# Nanobody design review: toxin ParE1/3/4

The target is toxin ParE1/3/4 from Gammaproteobacteria.

Target sequence: MEYFVKIMPSAQENLEDIIYYIALDSPDRAASFAKDLVASISNTLSTLPEGGAKHKGNIRKISYRGYTAFYRVKKYEKLVEILHFVNLSKPLVNRGIDFERID

Starting nanobody, numbered sequentially along the chain: QLQLVESGGGLVQAGGSMRLSCAASRNIAGFLMGWHRQAPGKQRELVAKIFRGLIDYADSVKGRFTISRDNTKNTVYLQMNSLKVEDTAVYYCAALEQTTYDLYWGQGTQVTVSS

Computed backbone of the complex, before any changes:
Amino acid sequence: MEYFVKIMPSAQENLEDIIYYIALDSPDRAASFAKDLVASISNTLSTLPEGGAKHKGNIRKISYRGYTAFYRVKKYEKLVEILHFVNLSKPLVNRGIDFERID
Amino acid sequence: QLQLVESGGGLVQAGGSMRLSCAASRNIAGFLMGWHRQAPGKQRELVAKIFRGLIDYADSVKGRFTISRDNTKNTVYLQMNSLKVEDTAVYYCAALEQTTYDLYWGQGTQVTVSS
């Protein structure tokens, strides 16, 4: 049975920042990258919610094309909540990210 | 589905000013909005983009052009000052939806700057 994958407001904000900077010279490329990133991570997590590496506590992480999604699994609800998308070249905590926050 | 309609283009003398408008068929608060232009024989290029409080311009128009938006009117503007012949192009409005990543283009408005 597949899990529902939800992009939380904090992760949506991260995606908006990513899209804005990639779209500097090509909105077509930004659109296609964003679709691919979200679809690939969502499809994987919908069938393999515990496939990502453990990060801390109940938080897991999975990477695709240089970006890492931090997420948690709510098994009772059959739900994956994606909390953040981050670029691997930046410190994990440099933006004050609270992985336990739910919006 | 989002429809974008540009207006405000026309003929203007070098050194003049012109204001372009891009009217959207629905709320644009969740969109990355931008102006692009295509001169004859050239590729379409970014002019300006706006998302929330983030604004960026092509180097060739910095200090002369200003992008703004009015979400209550679902409209994005491009104020063009100190116009040059090199600014002659068809100007297109673009909208990128931040949840679906769908990209929408207007049909464009011609701007012609005469010396």
């Amino acid at each position: 049975m597949e899990y529902f994958v939800k992009i939380m407001p904090s992760a949506q904000e991260n995606l908006e920042d990513i899209i804005y900077y990639i779209a500097l010279d090509s909105p077509d490329r930004a659109a296609s990258f964003a679709k691919d990133l979200v679809a690939s991570i969502s499809n994987t997590l919908s069938t393999l919610p515990e496939g990502g590496a453990k990060h801390k506590g109940n938080i897991r992480k999975i990477s695709y094309r240089g970006y890492t999604a931090f997420y948690r699994v709510k098994k009772y609800e059959k739900l994956v909540e994606i909390l953040h998308f981050v670029n691997l070249s930046k410190p994990l905590v440099n933006r004050g990210i609270d992985f336990e926050r739910i919006d | 589905q989002l429809q974008l309609v540009e207006s405000g283009g026309g003929l203007v003398q070098a050194g003049g000013s012109m204001r372009l408008s891009c009217a959207a068929s629905r709320n644009i608060a969740g969109f990355l909005m931008g102006w692009h232009r295509q001169a004859p024989g050239k590729q379409r290029e970014l002019v300006a983009k706006i998302f929330r409080g983030l604004i960026d311009y092509a180097d060739s128009v910095k200090g002369r052009f200003t992008i703004s938006r009015d979400n209550t009117k679902n409209t994005v503007y491009l104020q063009m000052n100190s116009l040059k012949v090199e600014d002659t192009a068809v100007y297109y409005c673009a909208a990128l939806e931040q949840t679906t990543y769908d990209l929408y283009w207007g049909q464009g408005t011609q701007v012609t700057v005469s010396s």

Every structure and binding effect described here is a computational prediction, not a measurement.

## The loops beside target K35 and Y20

The first mutant carries T100→I in the binder's CDR3 and is predicted to stabilize the complex, so it becomes the best design so far. Threonine and isoleucine both only graze target K35, while binder Q98 loses its packing against target I19. The new side chain is more hydrophobic, but the contacts do not explain the gain.

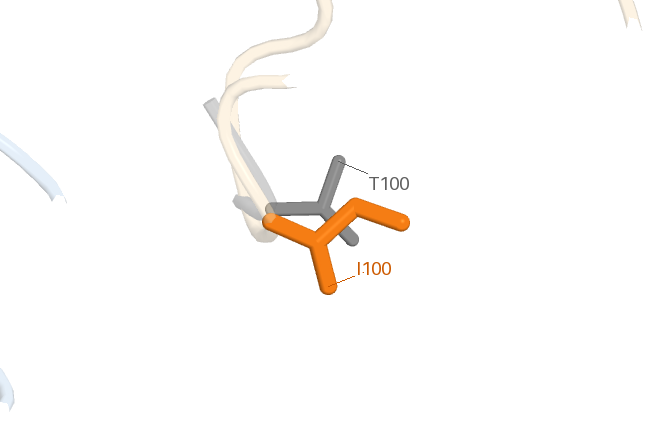
T100→I, with the old side chain in gray and the new one in orange; target residues, blue in close-ups, are too distant to appear here. Dashes in these pictures mark polar contacts in a single prediction; some don't hold up in repeat predictions, and the text doesn't count them.

With L54→P in CDR2, the modelled interface deteriorates sharply, and leucine stays. L54 rests against target Y20 and makes a backbone hydrogen bond to it, whereas the mutant docks differently, with proline just brushing target E13. Proline has no backbone NH and restricts the shape of a loop, either of which could undo the arrangement around Y20.

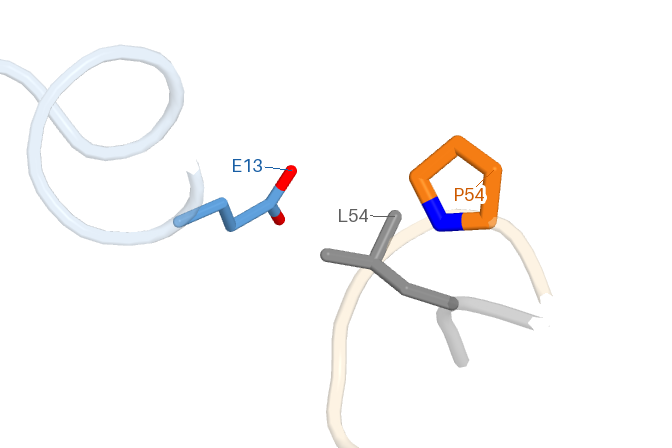
L54→P near target E13, with the old binder laid onto the new pose.

## CDR3 against the target helices

L103→R is predicted to be very harmful and is dropped. The leucine lies against target P27 and D28, but with arginine the binder cannot be placed reliably, so there are no new contacts to interpret. A long, charged side chain is probably a poor cover for the nonpolar proline ring, even with an acidic residue next door.

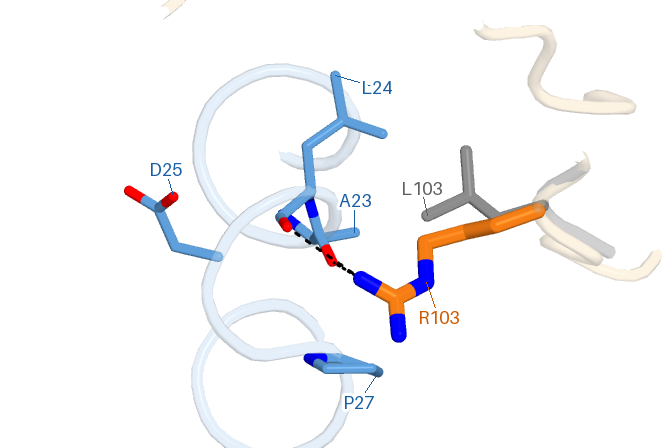
L103→R with target A23, L24, D25 and P27, the old binder superimposed on the new pose.

The substitution Y101→V is predicted to destabilize the complex severely, so tyrosine remains. Its ring spans target I19, A31, A34, K35 and V38, a mostly nonpolar helical surface. The valine mutant has no dependable docking geometry. A short, branched side chain plausibly cannot fill the space that the ring occupies.

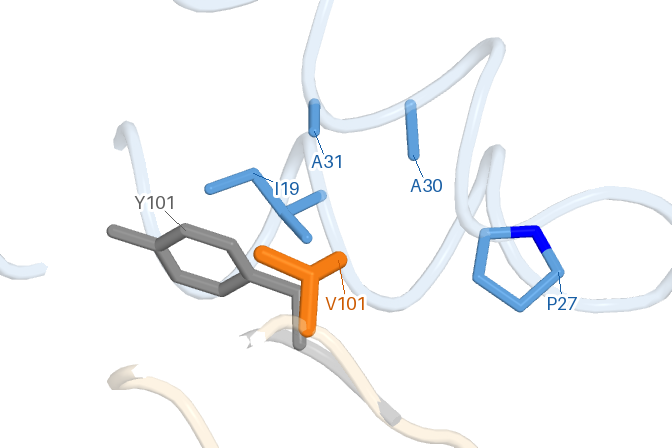
Y101→V with target I19, P27, A30 and A31, the old binder overlaid on the new pose.

When L96→M is made, the modelled interface deteriorates, and the mutant is set aside. Leucine contacts target I19 and A31; methionine keeps both and also reaches P27 and A30. The wider contact does not account for the loss, though methionine's flexibility or different shape may carry a cost here.

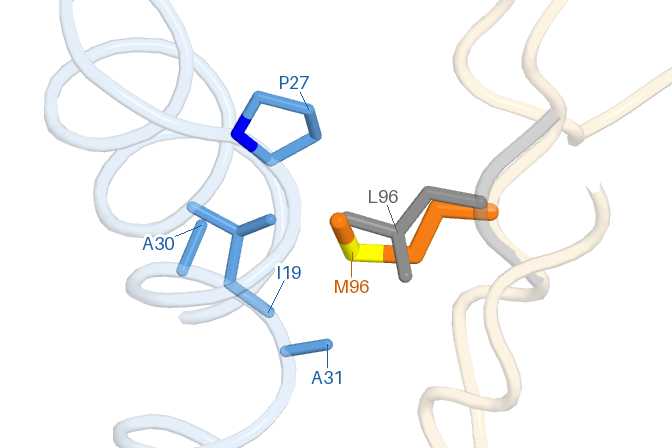
L96→M among target I19, P27, A30 and A31.

D102→R is predicted to destabilize the complex greatly and is not kept. The aspartate forms a salt bridge with target K35, and the arginine mutant yields no trustworthy pose. Reversing the charge would replace an attraction with two neighbouring positive groups, which is a likely reason for the result.

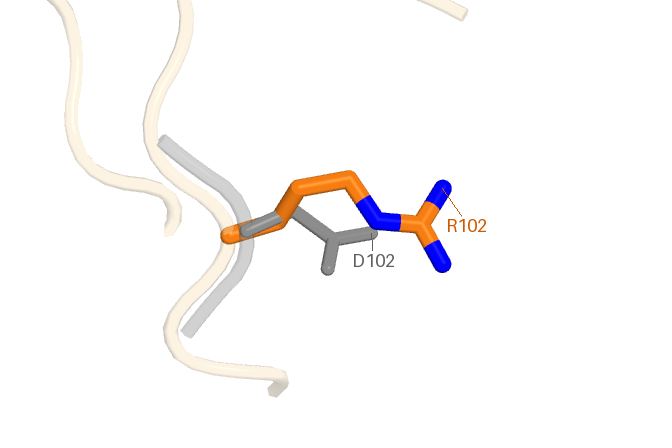
D102→R, with the old binder laid onto the new pose and no target residue near enough to draw.

The substitution Q98→M is predicted to be helpful, and it joins I100 in the best design so far. Methionine preserves glutamine's backbone hydrogen bond to target Q12 and its packing against E16, while restoring contact with target I19. The two side chains are similar in length, but a nonpolar end should suit that isoleucine better than an amide does.

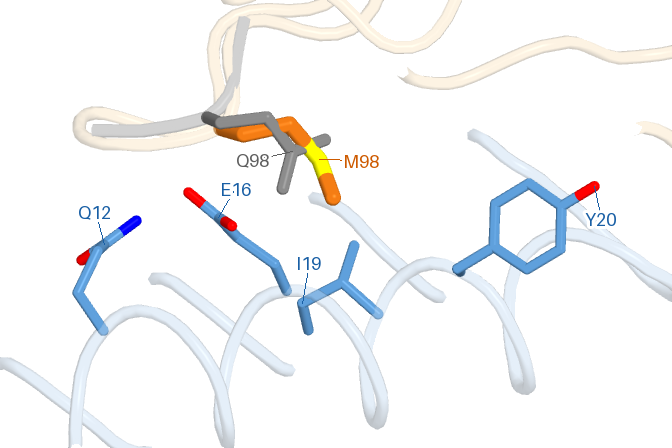
Q98→M beside target Q12, E16, I19 and Y20.

At the same position, M98→S is predicted to be harmful, so methionine is retained. Serine still makes the backbone bond to target Q12 and touches E16, but it falls short of I19. Binder L96 picks up contact with target I19 in this model, apparently without making up the difference. Together, the variants suggest that position 98 benefits from both reach and nonpolar character.

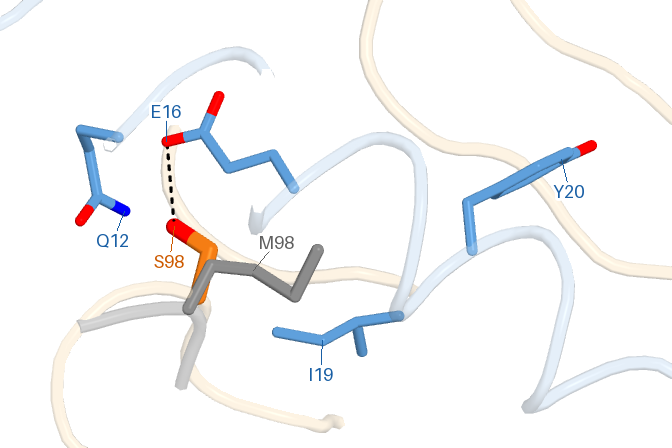
M98→S beside target Q12, E16, I19 and Y20.

## Side chains facing target Y20, P27 and A31

In CDR2, L54→F is predicted to be harmless but offers no advantage, and the best design so far keeps leucine. Phenylalanine reproduces both the backbone hydrogen bond and the packing with target Y20. The position seems to have room for a ring without gaining anything from the added bulk.

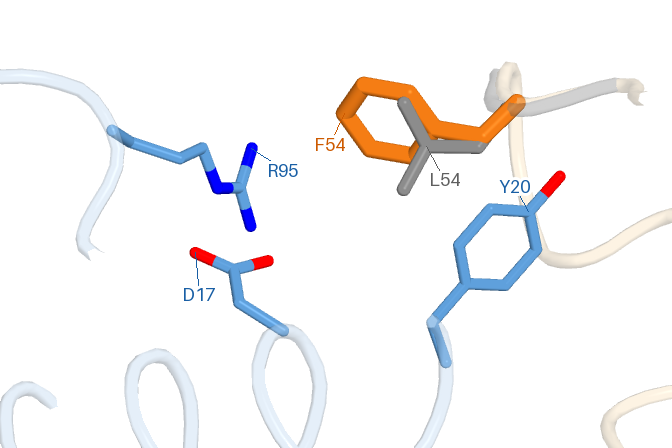
L54→F with target D17, Y20 and R95.

The CDR3 substitution L103→Q makes the modelled interface deteriorate markedly and is discarded. Glutamine stays against target D28 and adds a hydrogen bond to it, but gives up leucine's contact with P27. Elsewhere, binder K49 gains contact with target A23, and binder Y101 loses target A31. Read alongside the arginine mutant, this suggests that nonpolar cover for P27 matters more than a polar partner for D28.

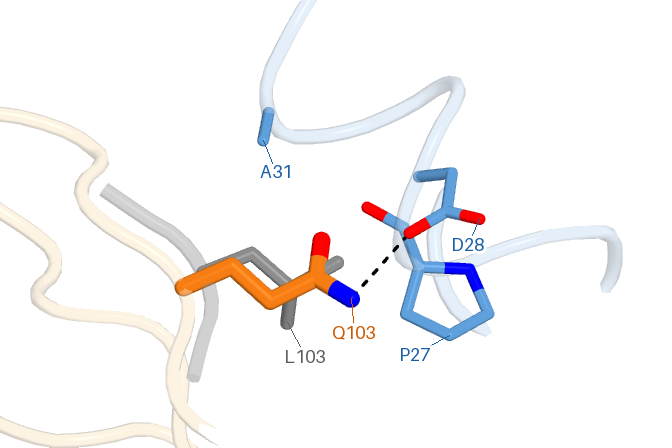
L103→Q next to target P27, D28 and A31.

Y101→M, also in CDR3, is predicted to destabilize the complex and is not carried forward. In the best design so far, tyrosine touches target A31, A34, K35 and V38. Methionine loses V38 but keeps the others, reaches target L15 and I19, and adds a backbone hydrogen bond to K35. These additions may be worth less than a broad, rigid ring that extends to V38.

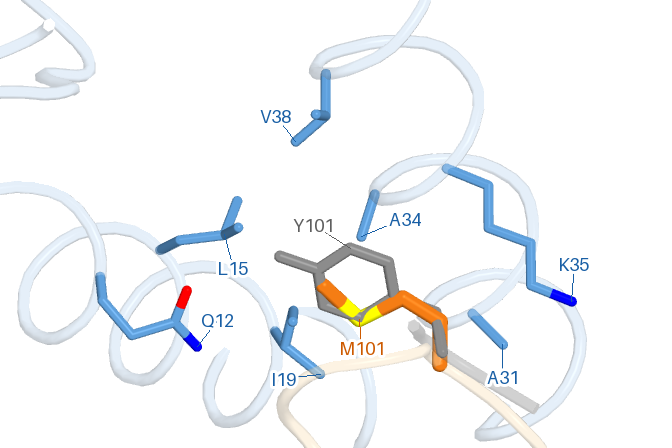
Y101→M with target L15, I19, A31, A34, K35 and V38.

With Y101→T the modelled interface deteriorates, and tyrosine again stays. Threonine holds on to target A31 and K35 but leaves A34 and V38, while binder L96 gains contact with target I19. All the replacements tried at position 101 are consistent with a preference for the large ring. The contacts do not show why threonine fares less badly than the similarly shaped valine.

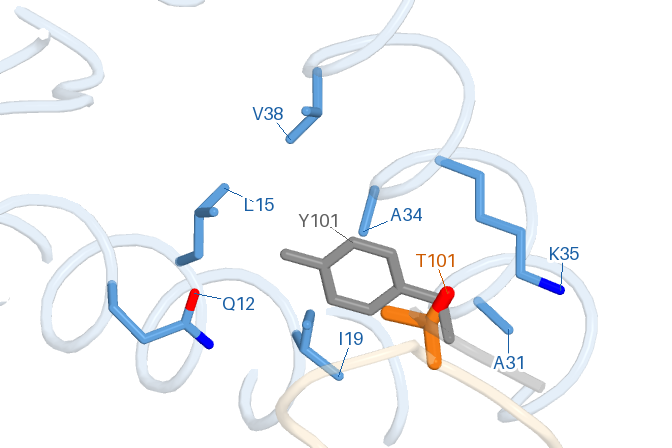
Y101→T with target L15, I19, A31, A34, K35 and V38.

Back in CDR2, L54→K is predicted to stabilize the complex and is carried forward with I100 and M98. Lysine lacks leucine's backbone hydrogen bond to target Y20, but still lies against that residue and forms a salt bridge with target D17. Its hydrocarbon stem can stand in for leucine, and its charged tip probably supplies an attraction that neither leucine nor phenylalanine offers.

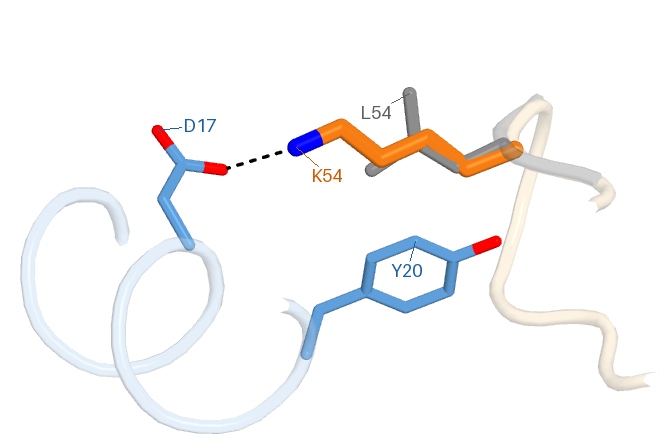
L54→K beside target D17 and Y20.

The CDR3 mutant L96→V is predicted to be harmful, leaving the best design so far unchanged. Leucine sits against target A31, whereas the shorter valine makes only glancing contact with I19, P27 and A31. Since methionine also does worse, this site appears to select for leucine's size and shape, beyond simple hydrophobicity.

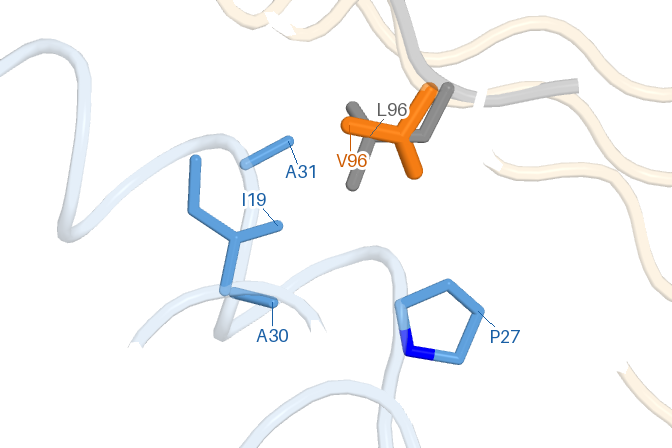
L96→V among target I19, P27, A30 and A31.

## CDR1 and CDR2 around target Y20

With K49→L in CDR2, the modelled interface improves, and this mutant becomes the best design so far. Lysine hydrogen-bonds to the backbone of target Y20 and lies against Y20 and L24. Leucine keeps that packing, has a backbone hydrogen bond with Y20 and adds target A23; binder L96 also regains target I19. A nonpolar side chain likely suits this patch because it avoids the cost of partly burying a charge.

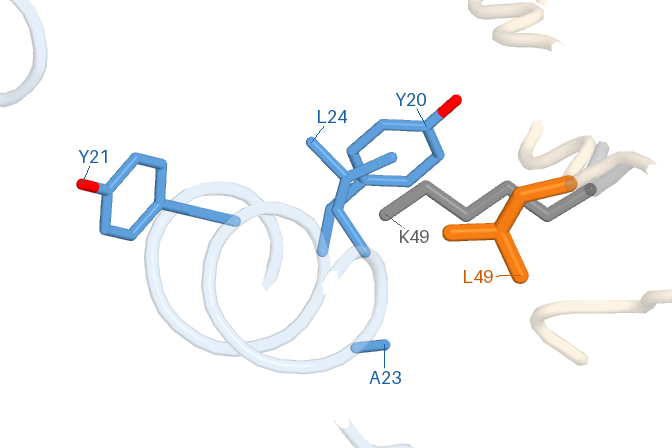
K49→L with target Y20, Y21, A23 and L24.

L32→V in CDR1 is predicted to neither stabilize nor destabilize the complex appreciably, so leucine is kept. Both side chains meet target Y20, although binder L96 loses its contact with target I19 in the mutant. A smaller aliphatic residue seems sufficient at position 32.

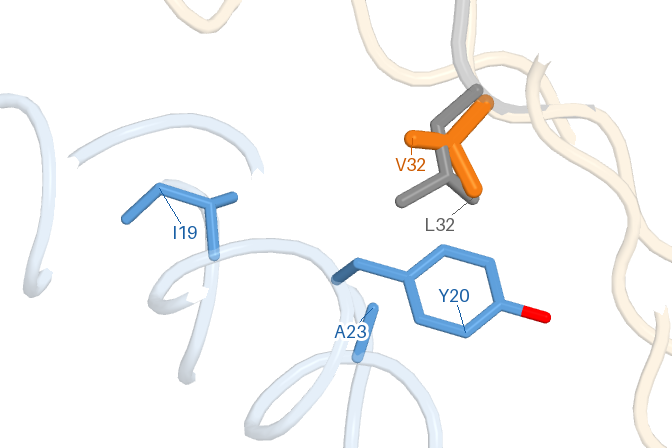
L32→V near target I19, Y20 and A23.

The CDR2 substitution I55→L leaves the modelled interface about as good as before and is not adopted. Either isomer only skims target Y20, which may be why the branching matters little. Binder L49 loses its backbone hydrogen bond to Y20 without an evident penalty.

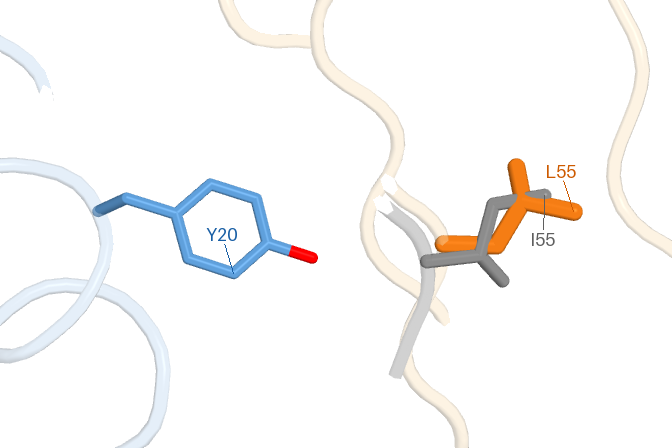
I55→L near target Y20.

## The interface as a whole

The best design overall combines K49→L, L54→K, Q98→M and T100→I. It is predicted to form a much more stable complex than the starting nanobody, and its interface is modelled with confidence.

Final sequence: QLQLVESGGGLVQAGGSMRLSCAASRNIAGFLMGWHRQAPGKQRELVALIFRGKIDYADSVKGRFTISRDNTKNTVYLQMNSLKVEDTAVYYCAALEMTIYDLYWGQGTQVTVSS

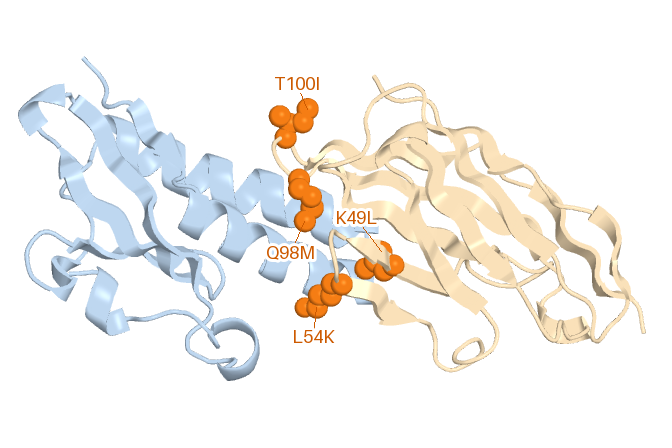
The final complex, with the target in pale blue, the binder in pale orange and side chains that differ from the start as orange spheres.

The predictions favor a binder that covers the target's helical surface with well-fitted nonpolar side chains. In CDR3, that means leucine at 96 against target I19 and A31, a long nonpolar residue such as methionine at 98 reaching I19, tyrosine at 101 extending to A34 and V38, and leucine at 103 over P27. Isoleucine is preferred to threonine at 100, for unclear reasons. Around target Y20, the models favor leucine at binder position 49 and tolerate conservative swaps at 32 and 55.

Charge is favored where it has a partner: binder D102 pairs with target K35, and binder R52, never varied, with target E16. Lysine is preferred at 54, although its salt bridge to target D17 is absent from the final model, where only its packing against Y20 remains. Binder F51 and D56 also contact target Y20, and framework residues H36, L46 and W105 cover target L24 and P27, but their preferences are untested.

The predictions argue against proline at binder position 54, a positive charge at 102, polar or charged residues at 103, and shorter side chains at 96, 98 and 101. They also disfavor methionine at 96 and 101, where touching more of the target does not give a better modelled interface.